Shaping a nanobody against Pedobacter TonB

The binder covers a patch of strands on TonB, an energy transducer from Pedobacter, together with neighboring loops and a short helical stretch. The structures and outcomes described here come from a structural model: they are plausible predictions that no experiment has checked.

The target, possibly one domain of the protein: MKKIALILLVSILGYHLGQAQTTTKGDELYSFVALKNPPQFPGGLPKFYKFLSDNLKYPAAARAKNIKGNVFASFVIEKDGSLGDIKILRGLGSGTEEEAERVLKSSPKWKPGSLNGKPVRTQYNIPIKFFPN

The starting nanobody: EVQLVESGGGLVQPGGSLRLSCAASGRGVDYFDYGWFRQAPGKGRELVASIGAGSDFTYYPDSVEGRFTISRDNAKRMVYLQMNSLRAEDTAVYYCAAGVLADGKFEPLYWGQGTQVTVSS

Backbone model:
């Protein structure tokens, strides 16, 4: 077997040779906004935003400081429709990050996104509104 | 906290090309969506390119489509703007922004300091 070292002259891939359990194919992550068949929350995206709104518990510490605004989160809708890899991109402090994470973890399963008839993992970035009342 | 540092601006002749770079550092930089904005003298900031976290979605307004290309390299934590066929009206300060693509709009959350691009003969 040749190591091309990519012979520097050739960038390449000298590993297409029958071994290969790289990170497996099928772990590729797609953007929600890019898919023709994106993930679907039960009843559609308006119901997802209502789910967030109905289940969000405004933290007492945030209320005491009159904190208002959006917490921005990233999460993955997995091939089985569960949500994982929840990251807070920008929070407001005072428990809002933890609350956004808690509500997202409580999501029912989604119908996963698909590409060429197969389910795919999909990343979705959203604002979550934290306003009193 | 996210920090963004742009580089690669300069003076270029009409019809020329320039590549801007944005180095991102801080927590969670791989998960953001990114955009390039520009601000000409006396005008507001205008989005000229955006790219999704998966790199599989890009958007360009008509004024630059076909001439500008955004890309990202998560391993290097870099975002790029390749600008070709530059025109005098492309003269502006160019800003990198980390943000969120939601509802068909890019919401900037963090900004770089900007890099000047001047297109002049």
């Amino acid at each position: 077997m040749k190591k091309i070292a990519l012979i520097l002259l050739v960038s390449i891939l000298g590993y297409h040779l029958g071994q290969a359990q790289t990170t497996t194919k099928g772990d590729e992550l797609y953007s929600f906004v890019a898919l023709k068949n994106p993930p679907q929350f039960p009843g559609g995206l308006p119901k997802f935003y209502k789910f967030l709104s109905d289940n969000l518990k405004y933290p007492a510490a945030a209320r005491a400081k009159n904190i208002k605004g959006n917490v921005f989160a990233s999460f993955v809708i997995e091939k089985d429709g569960s949500l994982g890899d929840i990251k807070i991109l920008r929070g407001l402090g005072s428990g809002t990050e933890e609350e956004a994470e808690r509500v997202l973890k409580s999501s029912p399963k989604w119908k996963p996104g698909s590409l060429n008839g197969k389910p795919v993992r999909t990343q979705y970035n959203i604002p979550i509104k934290f306003f009193p009342n | 906290e996210v920090q963004l540092v742009e580089s690669g601006g300069g003076l270029v002749q009409p019809g020329g090309s320039l590549r801007l770079s944005c180095a991102a550092s801080g927590r969670g930089v791989d998960y953001f969506d990114y955009g390039w904005f520009r601000q000409a003298p006396g005008k507001g900031r205008e989005l000229v390119a955006s790219i999704g976290a998966g790199s599989d979605f890009t958007y360009y307004p008509d004024s630059v489509e076909g001439r500008f290309t955004i890309s990202r390299d998560n391993a290097k934590r870099m975002v790029y703007l390749q600008m070709n066929s530059l025109r005098a009206e492309d003269t502006a300060v160019y800003y990198c922004a980390a943000g969120v693509l939601a509802d068909g709009k890019f919401e900037p959350l963090y900004w770089g300091q900007g890099t000047q691009v001047t297109v002049s003969s």

Residues are numbered sequentially along each chain, with no antibody scheme. Every change is to the binder, and each variant is built on and compared with the incumbent, the best design so far.

Neither T58 in CDR2 nor P108 in CDR3 holds a steady contact with the target. Is a gain, a loss or no change predicted from T58->L/P108->T? A gain, and both changes are kept. L58 meets target I7, away from the main patch, while T108 makes no lasting contact. The new hydrophobic contact may help, but neither change can be credited alone.

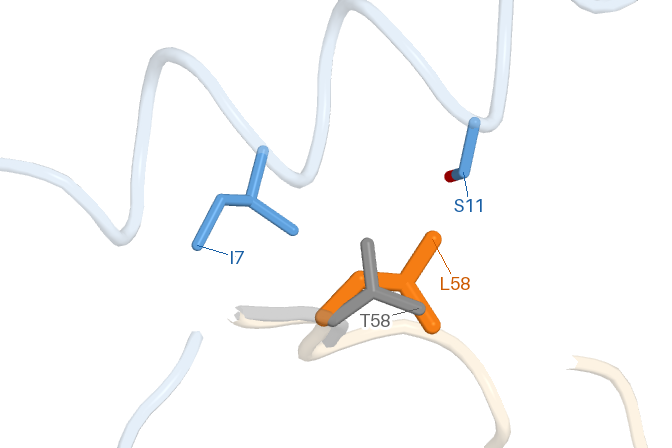
T58->L near target I7 and S11, with the old side chain gray, the new one orange and target residues blue. Dashes in these pictures mark polar contacts in a single prediction; the discussion ignores those that don't recur across predictions.

G28 in CDR1 only grazes target L89. Is modelled binding worse or better with G28->L? Better, and the change is kept. L28 lies against target K87, while binder R27 gains a hydrogen bond to the backbone of target I88 and binder Y31 reaches target S74. Leucine suits lysine's hydrocarbon stem, and replacing glycine may also steady the loop.

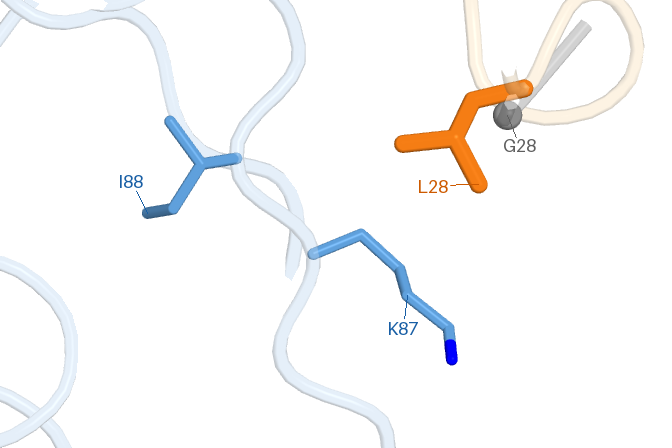
G28->L beside target K87 and I88.

Y31 in CDR1 rests on target S74, D85 and K87, its backbone hydrogen-bonded to Q123 and N125. G52 in CDR2 brushes target S31. Does Y31->F/G52->N make a weaker predicted binder? No, just an equivalent one, so the incumbent stays. F31 keeps only K87 and N125. N52 bonds to target S31 and touches V33, but binder G54 and D56 lose hydrogen bonds with S31. Gains and losses may cancel.

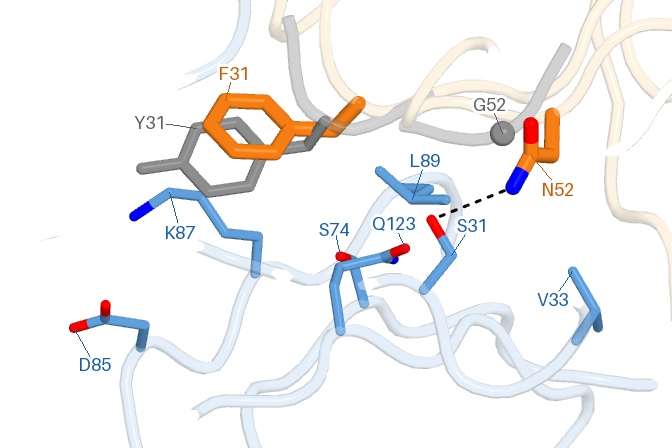
Y31->F/G52->N among target S31, V33, S74, D85 and K87.

A102 in CDR3 skims target N125 and P127. What would you expect from A102->V? Expect roughly unchanged binding, and no new incumbent. Valine meets target P127, but the binder shifts and its V100 loses target I126, apparently trading one nonpolar contact for another.

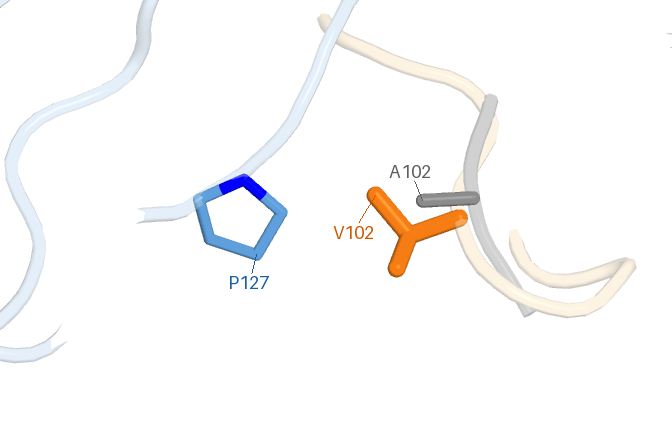
A102->V beside target P127.

In CDR1, F32 leans on target L89 and D33 hydrogen-bonds to target N125. What happens to predicted affinity with F32->E/D33->F? It falls sharply, and the pair is dropped. The model cannot place this variant reliably. Putting charge beside a leucine and a ring beside an amide probably mismatches both, though their shares cannot be separated.

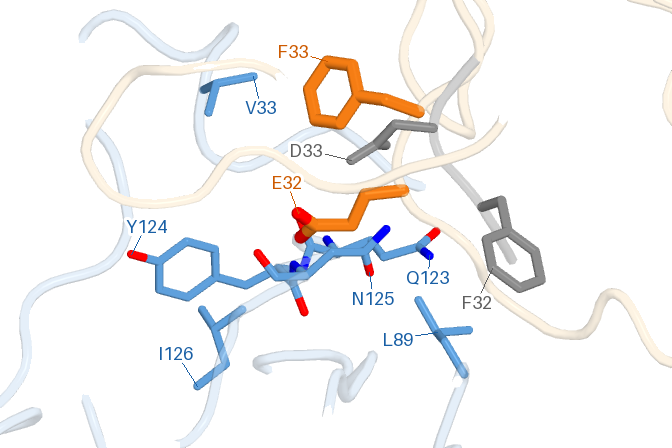
F32->E/D33->F near target L89, Q123 and N125.

With F32 still against target L89, how does F32->N alone compare with the incumbent in modelled binding? It trails. Asparagine only brushes target L89 and N125, and is probably too small and polar to replace the ring.

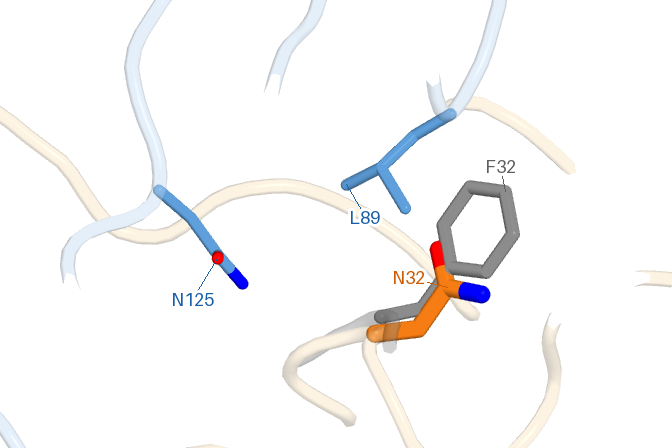
F32->N near target L89 and N125.

L109 in CDR3 lies against target F72 and R90, and its backbone hydrogen-bonds to R90. Does the model give a gain, a loss or no change for L109->E? A loss. Glutamate still touches both and forms a salt bridge with R90, but the backbone bond disappears, as do bonds from CDR2 to target S31. The charge pair, even with new contacts elsewhere to target V33 and N70, seems poor compensation.

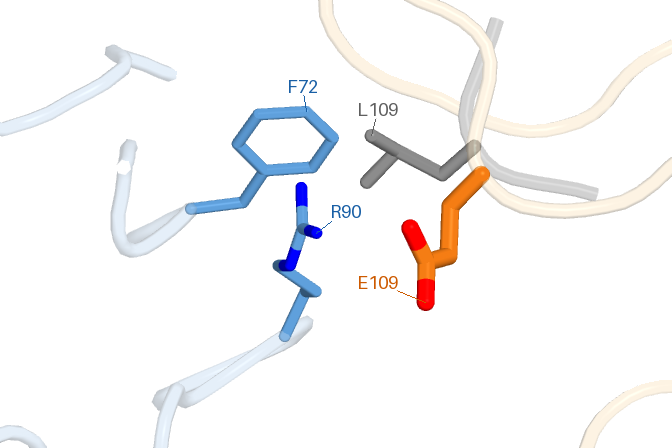
L109->E beside target F72 and R90.

Y31 holds the target around K87 and N125, and L109 holds F72 and R90. Is predicted binding worse or better with Y31->E/L109->F? Much worse. The binder docks differently: the E31 backbone bonds to target R90, and F109 spreads over F72, L89 and N125 through P127. Losing both original footholds probably outweighs this broad contact, but neither change is isolated.

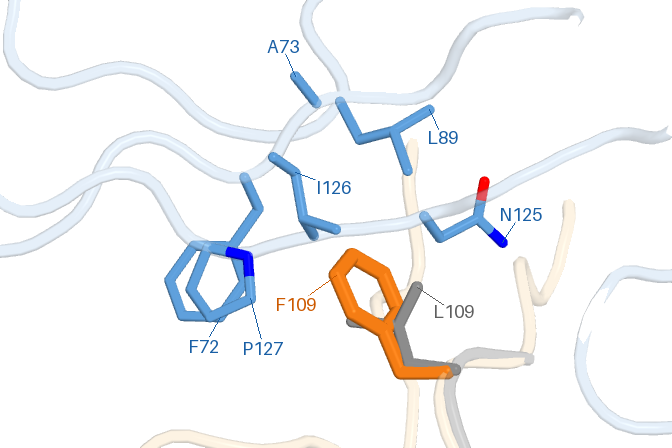
L109->F among target F72, L89, N125, I126 and P127.

Would F32->L, replacing the ring that covers target L89, weaken binding in the model? Yes, it would. Leucine still touches L89, so the contacts alone do not explain the loss. A flat ring may fill the space better than a branched chain.

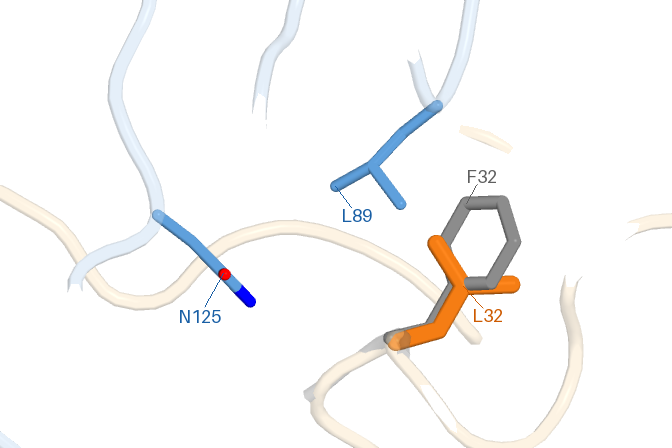
F32->L near target L89 and N125.

A53 in CDR2 lightly touches target S31, Q123 and N125. What should we expect from A53->V? Expect about the same binding, so alanine stays. V53 presses against S31 and Q123 and makes a backbone hydrogen bond to S31. Extra hydrocarbon perhaps earns little among polar neighbors.

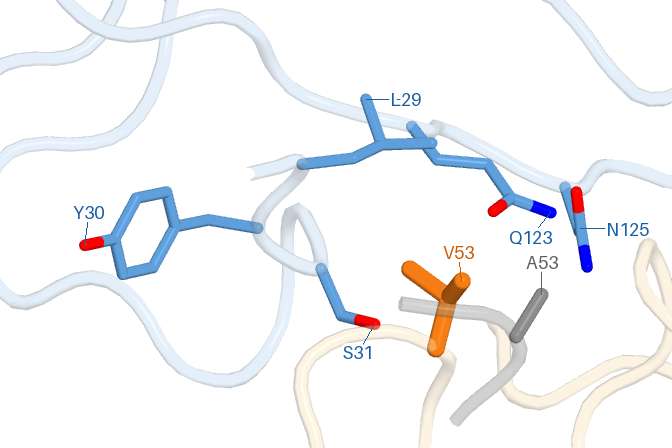
A53->V near target S31, Q123 and N125.

What happens to computed affinity when F32->W enlarges the ring beside target L89? It drops steeply. Tryptophan reaches target F72 and R90 as well as L89, and CDR1 gains other contacts with L89. However, binder L109 loses its backbone bond to R90, V100 loses target I126, and Y31 loses target S74. The larger ring seems to displace its neighbors.

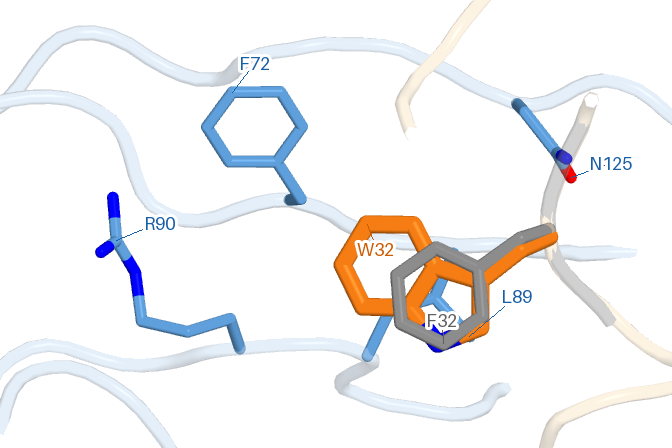
F32->W among target F72, L89, R90 and N125.

L101 in CDR3 barely reaches target V33 and N125. How does L101->F stack up on predicted binding? It comes out ahead and becomes the incumbent. F101 settles against target V33, as does binder L58, while binder F57 gives up its hold on V33 and A34 and D56 leaves target Y30. The longer reach of the ring probably covers this exposed valine better.

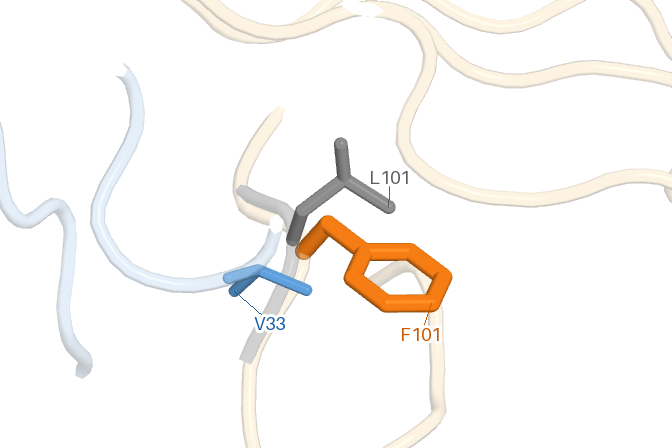
L101->F beside target V33.

L109 still joins target F72 and R90, with its backbone bond to R90. Is the forecast for L109->P a gain, a loss or no change? A large loss. Proline touches both residues, but the backbone bond is gone and binder Y31 leaves target D85, although binder E107 gains a bond to target N70. Proline has no backbone NH and constrains the loop. That glutamate also lost the R90 bond suggests it matters.

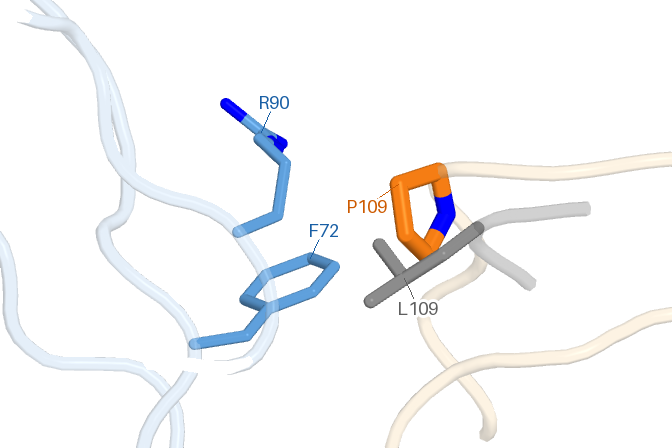
L109->P beside target F72 and R90.

F57 in CDR2 now only grazes target A34. Is modelled binding worse or better with F57->Y? Neither, and phenylalanine stays. Tyrosine is just as marginal, its hydroxyl apparently finding no partner.

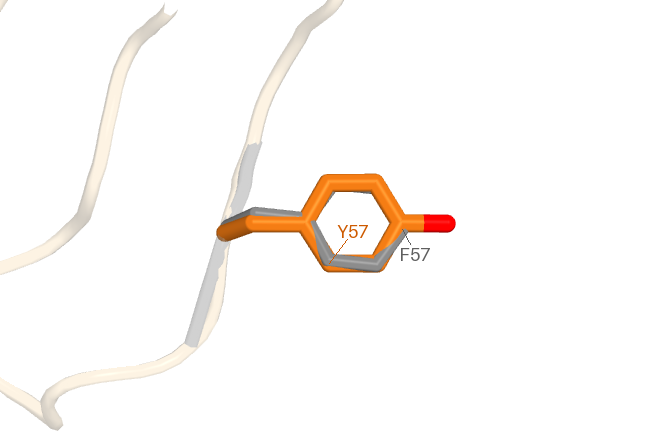
F57->Y, with no target residue close enough to draw.

Y31 sits on target S74, D85 and K87, now hydrogen-bonding to D85 as well as through its backbone to Q123 and N125. Does Y31->W weaken predicted binding? No, it is about equal, and tyrosine stays. Tryptophan trades S74 for target V76 and loses the D85 bond, but keeps the backbone bonds and still covers D85 and K87. Those shared contacts may be what counts.

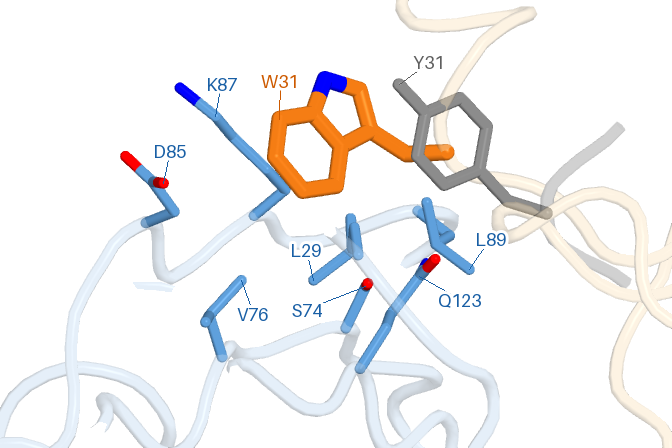
Y31->W among target S74, V76, D85, K87 and Q123.

S55 in CDR2 skims target S31, and Y110 in CDR3 skims target L89 and R90. What would you expect from S55->A/Y110->D? Expect little difference in binding, so neither is kept. A55 has no steady contact, and D110 forms a salt bridge with R90. A charge pair at the rim may gain little in competition with water.

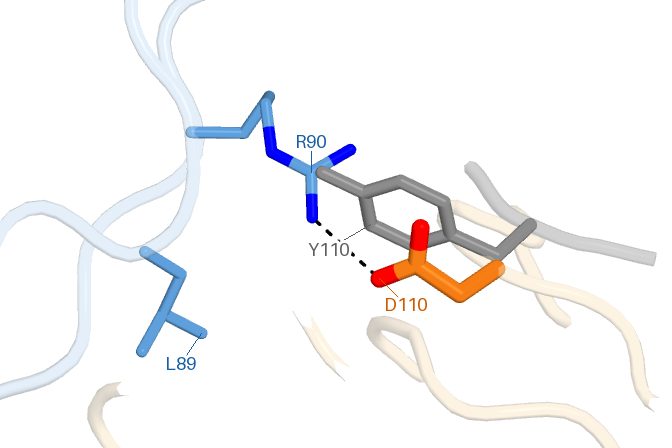
Y110->D near target L89 and R90.

L28 lies against target K87 and L89, and V100 in CDR3 against target F72, N125 and I126. What happens to predicted affinity with L28->D/V100->E? It plunges, and no trustworthy complex emerges. Both changes put acids on largely nonpolar surface, a likely cost, though either could be mainly responsible.

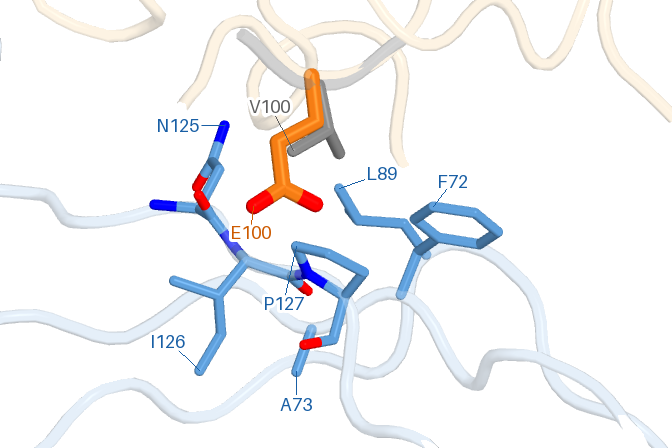
V100->E among target F72, L89, N125, I126 and P127.

R27 in CDR1 hydrogen-bonds to the backbone of target I88 and L89, and L58 touches target V33. Where does R27->I/L58->I stand against the incumbent in the model? Far behind, with no dependable placement. Isoleucine cannot supply arginine's side-chain hydrogen bonds, and its branching might fit poorly at 58. The pair leaves the cause open.

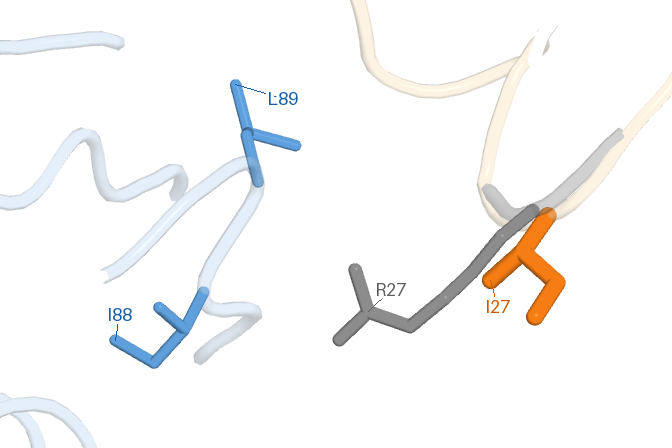
R27->I beside target I88 and L89.

The best design overall carries G28->L/T58->L/L101->F/P108->T. It is predicted to bind far better than the start, with a confidently modelled interface.

Its sequence: EVQLVESGGGLVQPGGSLRLSCAASGRLVDYFDYGWFRQAPGKGRELVASIGAGSDFLYYPDSVEGRFTISRDNAKRMVYLQMNSLRAEDTAVYYCAAGVFADGKFETLYWGQGTQVTVSS

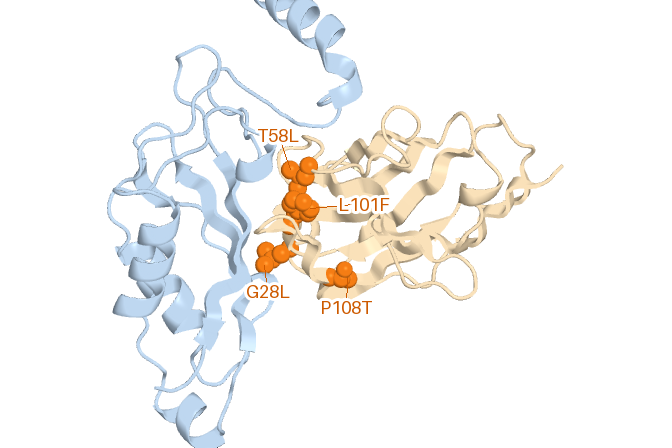
The final complex, with the target pale blue, the binder pale orange and the changed side chains as orange spheres.

The predictions favor nonpolar side chains fitted to the target's strands: leucine at binder position 28 against K87 and L89, phenylalanine at 32 against L89, and leucine at 109 against F72 and R90, with its backbone bond intact. Over target V33 they favor phenylalanine at 101, with L58 alongside. Position 31 accepts tyrosine or tryptophan, both preserving backbone bonds to target Q123 and N125. Binder R27, D33 and V100 also look worth keeping, though each was changed only in a pair.

The model disfavors smaller, polar or bulkier replacements at 32, proline or glutamate at 109, and probably acids on the nonpolar core. The changes tried at 53, 57 and 102 make little predicted difference, and neither variant that adds a salt bridge to target R90 comes out ahead.